# Reshaping a minibinder against ATP synthase subunit delta

The target was subunit delta of ATP synthase from Gammaproteobacteria, which helps link the enzyme's catalytic head to its peripheral stalk.

Target sequence: MASYTTIARPYAKAIFELAQAGKAYAAWSEALALLAQVVSDERVKVMLKNPNAARAQRAEILLAIIEGNVNKSIVTQVNNTLSLLAENGRLLVLPAIAESYEALRAEAESSITAIVIAAQPVESQQLTAIADALGKRLSKKVTIEQEIDPSLIGGAIIKAGDWVIDGSVKGQLTKLAQTLIR

The site lay across target helices, spanning R9 to L18 and Q77 to N88. Nonpolar residues such as P10, A14, L18 and L84 sat among polar ones such as R9, E17, N80 and E87. The 63-residue binder met this surface with helices 2 and 3 and their adjoining loops.

Starting binder: MKESEKKELYEMFRKAFEKRKNGKANKEKILKLIFELLDIDPDSEEVIEGLKEFIKNYPPPKQ

Predicted structure:
Amino acid sequence: MASYTTIARPYAKAIFELAQAGKAYAAWSEALALLAQVVSDERVKVMLKNPNAARAQRAEILLAIIEGNVNKSIVTQVNNTLSLLAENGRLLVLPAIAESYEALRAEAESSITAIVIAAQPVESQQLTAIADALGKRLSKKVTIEQEIDPSLIGGAIIKAGDWVIDGSVKGQLTKLAQTLIR
Amino acid sequence: MKESEKKELYEMFRKAFEKRKNGKANKEKILKLIFELLDIDPDSEEVIEGLKEFIKNYPPPKQ
């Protein structure tokens, strides 16, 4: 049997990816924190360890305890998560799942994807310089994606979240990267 | 477990999971394979994608 950390990792990763896609990081953080607290309660642990109780009933009890305090946008997914954990006998892993999820969330929120839109392919060395400059300015890890838009004629547009830099003059790409460093 | 046995489990899972896209999946068989893969290679893309699908679409227990 693998450790709780090892068991938790795939569940936390799956939940994290769903939270990311649904823009629901905070909702999942709240639900998982509450579940971790409930599972840590000694009376709940006794119920979860009771060999006479059906596994499906254990998931229903946990859901009933927290359902009123779970964001409606994710309550169905939270219920499905509890059912999966119950069927595999992993409900006691919930605190480790919450911990692993928060580590993934923290890493994701410390990074940002920047899109560089240029008329022609930009060399990787220039893309790296742009990523480094943005990283310093935004205090984030920056991942660069490139898009080609021939209608720009020359230069580039850089988008990072809601932040946009329009450097559509040919020499501006390199100069803009140098400006962002300093 | 032997590497050849792991490979067979991955292929069984992939085949069963692809049948889901066509509406012909045996949900109970897919869950069993996910749980077996969780014990052997919990970090695999197959396991993570399977968990995501069941978290999104697995109906809650009612009875």
């Amino acid at each position: 049997m693998a450790s709780y950390t090892t068991i938790a990792r795939p569940y936390a990763k799956a939940i994290f990816e769903l939270a990311q896609a649904g823009k629901a990081y905070a909702a999942w953080s709240e639900a998982l924190a509450l579940l971790a607290q409930v599972v840590s309660d000694e009376r709940v642990k006794v119920m979860l360890k009771n060999p006479n109780a059906a596994r499906a009933q254990r998931a229903e009890i946990l859901l009933a305890i927290i359902e009123g305090n779970v964001n409606k946008s994710i309550v169905t997914q939270v219920n499905n998560t509890l059912s999966l954990l119950a069927e595999n006998g992993r409900l006691l892993v919930l605190p480790a799942i919450a911990e692993s999820y928060e580590a993934l969330r923290a890493e994701a929120e410390s990074s940002i994807t920047a899109i560089v839109i240029a008329a022609q392919p930009v060399e990787s060395q220039q893309l790296t310089a742009i990523a480094d400059a943005l990283g310093k300015r935004l205090s984030k890890k920056v991942t660069i994606e490139q898009e080609i838009d021939p209608s720009l004629i020359g230069g580039a547009i850089i988008k990072a979240g809601d932040w946009v830099i329009d450097g559509s003059v040919k020499g501006q790409l390199t100069k803009l990267a140098q400006t962002l460093i300093r | 477990m032997k590497e050849s046995e792991k490979k067979e489990l991955y292929e069984m899972f992939r085949k069963a999971f692809e049948k889901r896209k066509n509406g012909k999946a045996n949900k109970e068989k897919i869950l069993k394979l996910i749980f077996e893969l969780l014990d052997i290679d919990p970090d695999s893309e197959e396991v993570i994608e399977g968990l995501k699908e069941f978290i999104k679409n697995y109906p809650p227990p009612k009875q």

All structures and binding outcomes here were predicted by computer, not measured.

## The middle of the interface

The first design combined F35Y, I55V and P61E, and computed binding fell sharply. The binder's F35 had rested against target E87 and N88, and its I55 against L18 and Q77, while P61 had no lasting contact. The variant could not be placed reliably. An added hydroxyl at 35 or a shorter side chain at 55 may have spoiled the fit.

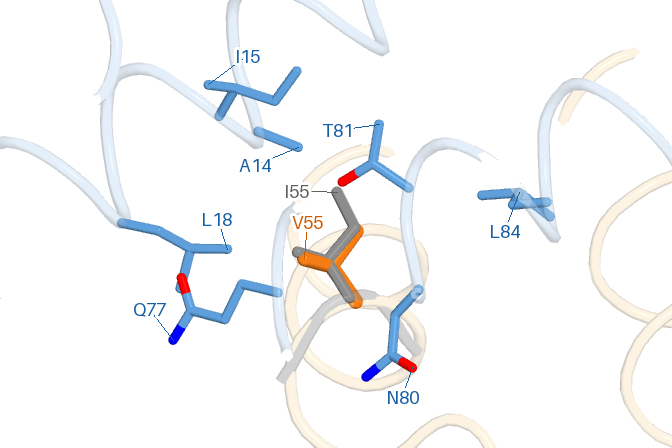
I55V near target L18, Q77 and N80, with the old side chain gray, the new one orange and target residues blue. Throughout, dashed lines are the polar contacts of just the one model drawn; the text counts only contacts that most of the models share.

With L51M, Y58M and P61A, the design was expected to be a much weaker binder. L51 had nestled among target P10, Y11 and A14, and Y58 had lain along N80 and S83. Flexible methionines may have matched these surfaces poorly, but no dependable binding arrangement emerged to show it.

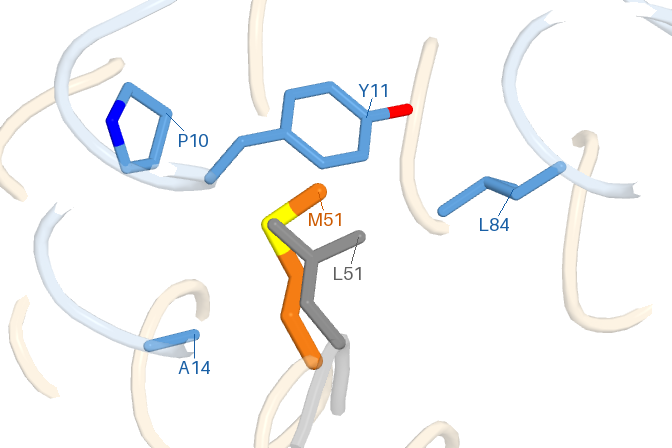
L51M beside target P10, Y11, A14 and L84.

F35L, I55G and P60T also sent computed binding far down, leaving the binder's position uncertain. P60 had only grazed target N79. Leucine removed the ring facing E87 and N88, and glycine removed the side chain covering L18 while probably loosening helix 3.

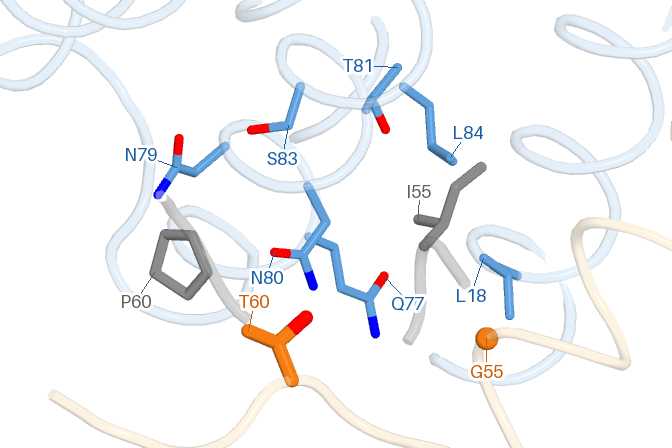
I55G and P60T laid onto the earlier design's pose, near target L18, Q77, N79 and N80.

## The edges of the site

Computed binding went down with D43E and K56N. The longer E43 kept the salt bridge to target R9 and also leaned against it. N56 traded lysine's contact with target L18 for a hydrogen bond to Q77. Lost nonpolar contact was one possible cost, though the swaps were not tested separately.

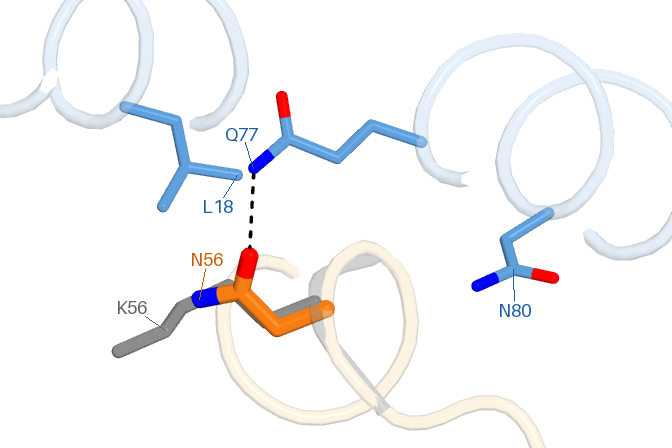
K56N near target L18, Q77 and N80.

The design carrying E28M, K56N and N57A was expected to be a stronger binder. E28 had made no lasting contact, whereas M28 lay against target E87, perhaps helped by the removal of a like charge. This time N56 both touched L18 and hydrogen-bonded to Q77, while A57 gave up a faint contact with N80.

Elsewhere, the binder's K27, L31 and L51 gained contacts with target S83, E87 and L84, respectively. Its L38 left Y11, P42 eased away from P10, and D39 lost its salt bridge to R90. No single swap could be credited, and all three were carried forward in the best design so far.

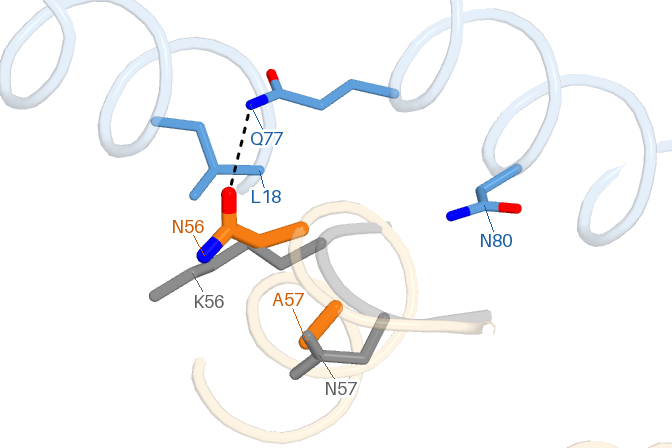
K56N and N57A near target L18, Q77 and N80.

## Helix 3 and the loop before it

I48L with L51R brought a steep drop in computed binding, and no trustworthy complex. I48 had sat against target P10 and K13, and L51 among P10, Y11, A14 and L84. Burying arginine's charge in that largely nonpolar patch was a likely cost.

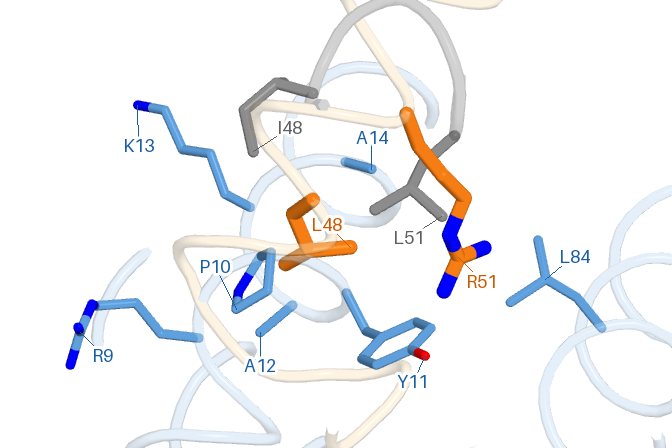
L51R and I48L laid onto the earlier design's pose, near target P10, Y11, K13, A14 and L84.

K52Y, F54Y and I55W gave a design expected to bind far more weakly, with no settled position on the target. Tyrosine could not reproduce K52's salt bridge to target E17. The added hydroxyl at 54, where phenylalanine had met L84, and the bulky tryptophan at 55 may also have disrupted the fit.

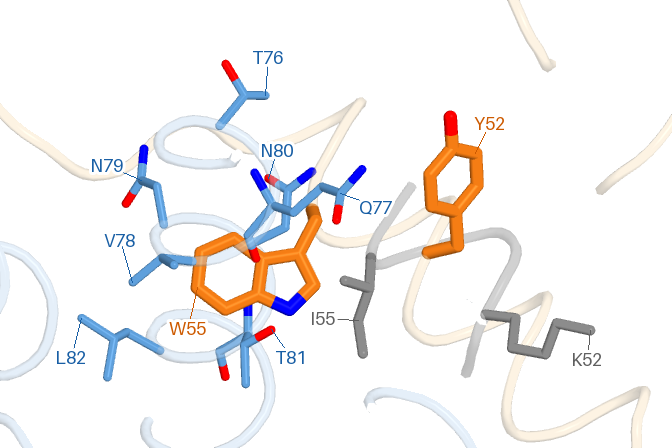
I55W and K52Y laid onto the earlier design's pose, with target Q77, N80 and T81.

With P42A and G50A, computed binding went up. Position 42 only brushed target P10 before and after, and position 50 stayed clear of the target, so contacts did not explain the gain. Alanine favors helices more than glycine does and may have steadied helix 3. Both swaps joined the best design so far.

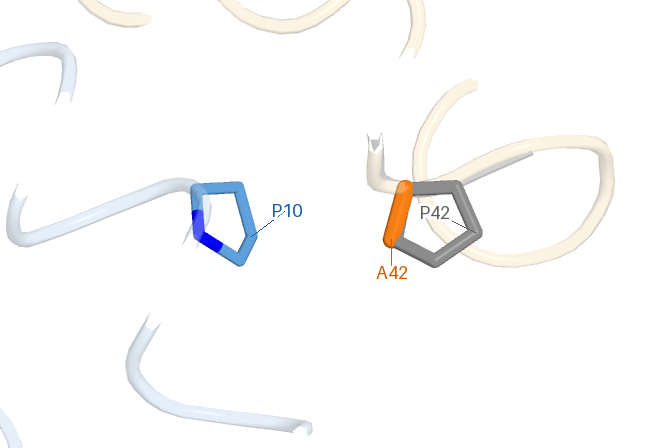
P42A beside target P10.

F35Y, I48W and L51V made for a much weaker predicted binder, whose placement was unresolved. Tryptophan may have crowded target P10 and K13, while valine offered less reach toward the P10 end of the patch that L51 had filled. F35Y again added a hydroxyl near E87 and N88.

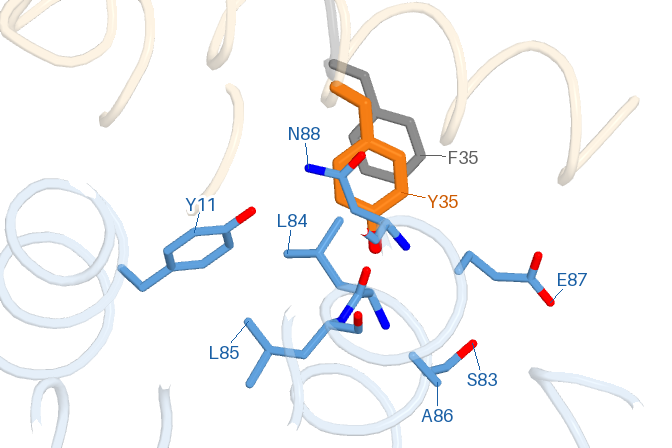
F35Y laid onto the earlier design's pose, near target L84, E87 and N88.

## Helices 1 and 2 and the loops

S4E and R14L, both in the binder's helix 1, lowered computed binding. Neither position had lasting target contact before or after, so any effect was presumably indirect. The binder's K27 lost its hydrogen bond to target S83, and L31 left L84 and E87. Contacts that returned at Y11, A14 and R90 apparently did not compensate.

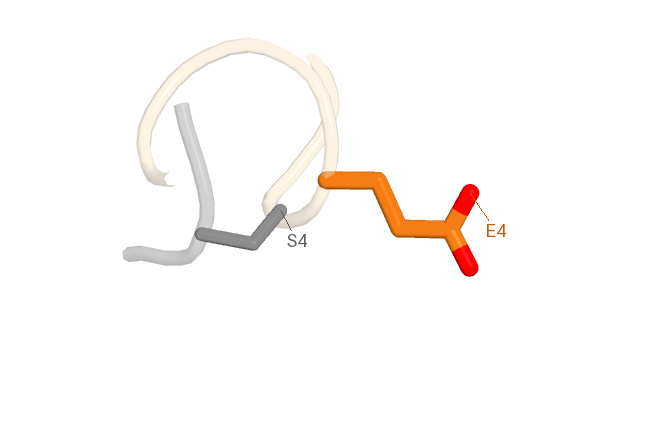
S4E, with the old binder laid onto the new pose and no target residue close enough to draw.

After F35W and L38D, computed binding plunged and the complex could not be modelled with confidence. Tryptophan enlarged the ring facing target E87 and N88. Aspartate put a charge where leucine had covered the nonpolar P10, probably a poor match.

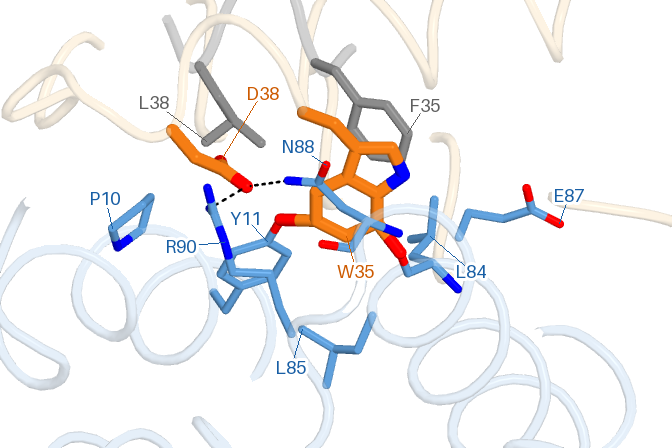
F35W and L38D near target P10, Y11, E87 and N88.

The design with D43Y and Y58V was expected to be a far weaker binder. Y43 lay against target R9 and hydrogen-bonded to it, but the salt bridge was gone. V58 lost the backbone hydrogen bond to target N80, and the binder's A57 formed one instead. Either the lost charge pair or the rearranged loop could have been responsible.

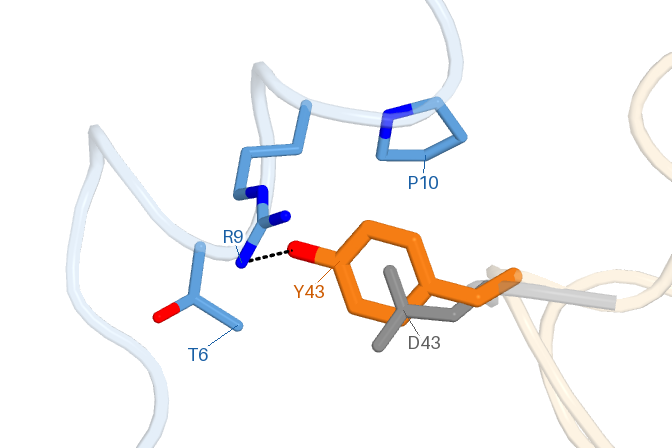
D43Y near target T6, R9 and P10.

F17M, N26S and L51M cut computed binding heavily. Binder positions 17 and 26 stayed off the target. M51 kept target P10 and Y11 but lost A14 and L84, suggesting that it bridged the site less well than leucine. Hydrogen bonds from K27 to S83 and F54 to N80 also vanished, although D39 regained target R90.

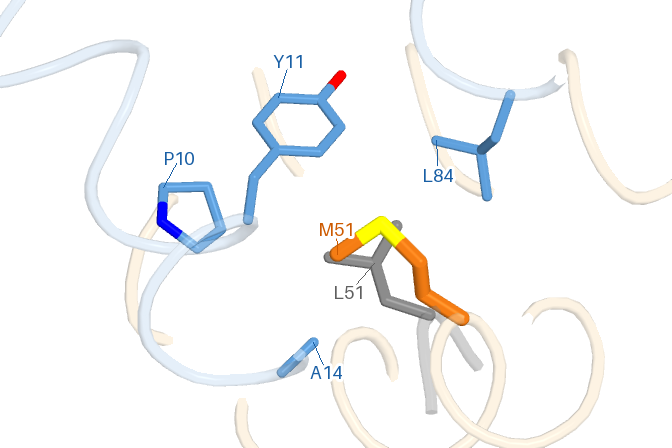
L51M among target P10, Y11, A14 and L84.

## The surface around L84 and N80

A large fall in computed binding followed L38A, L51V and I55L. The smaller A38 and V51 both lost target P10. L55 kept L18 and the backbone hydrogen bond to N80, but exchanged Q77 and L84 for T81. Every swap was nonpolar, which suggested that size and branching mattered too.

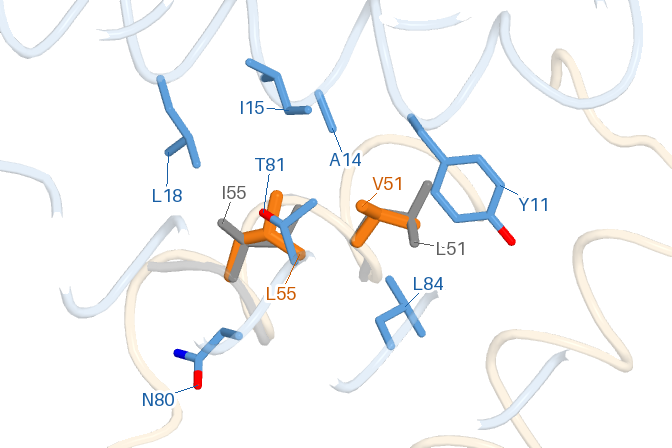
I55L and L51V near target Y11, A14, L18, T81 and L84.

Pairing L51R with Y58N produced a design expected to bind much more weakly, with no credible docking position. Arginine again brought charge to the patch around target A14 and L84. Asparagine replaced the tyrosine whose backbone had bonded to N80, with unknown effect.

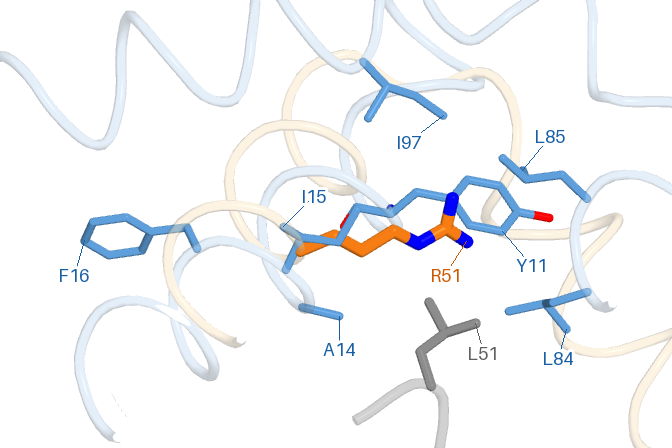
L51R laid onto the earlier design's pose, near target Y11, A14, I15 and L84.

Computed binding went far down with F35V, F54W and Y58R. V35 kept target N88 but no longer reached E87. W54 retained N80 and L84 and added a hydrogen bond to N80's backbone, while R58 lost N80 and A57 picked it up. The binder's K27 lost S83 and L51 lost L84, so the new bonds seemed to come at the expense of the surrounding fit.

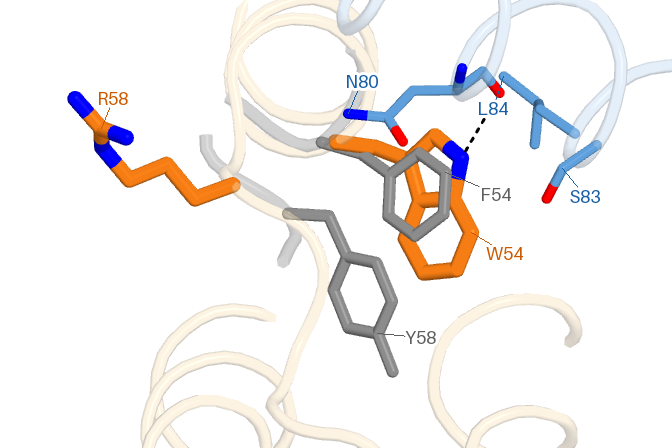
F54W and Y58R near target N80, S83 and L84.

## What this target wants

The best design overall carried E28M, P42A, G50A, K56N and N57A. It was expected to be a much stronger binder than the start, and its interface was predicted with confidence.

Final binder: MKESEKKELYEMFRKAFEKRKNGKANKMKILKLIFELLDIDADSEEVIEALKEFINAYPPPKQ

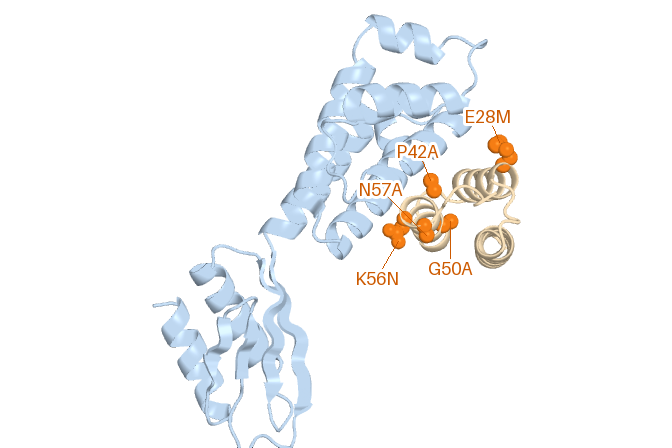
The final complex, with the target pale blue, the binder pale orange and side chains that differ from the start shown as orange spheres.

The predictions favored a closely fitted nonpolar center. The binder's L51 spanned target P10, Y11, A14 and L84, and I55 joined L18 to L84. L38 and I48 covered P10, while L31, I34 and F54 gathered around L84. M28 and F35 offered uncharged surface to E87.

Around that center, the favored design paired an acid at 43 with target R9 and a base at 52 with E17. K27 hydrogen-bonded to S83, N56 to Q77, and backbone groups at 54, 55 and 58 to N80. Alanines at 42 and 50 were favored as a pair, despite making little or no contact.

The predictions argued against charge at 38 or 51, against losing the charges at 43 and 52, and against reshaping F35, I48, L51, F54, I55 or Y58, even conservatively. Because swaps always came in groups, these cautions were firmest for repeatedly varied positions such as 35, 51, 55 and 58.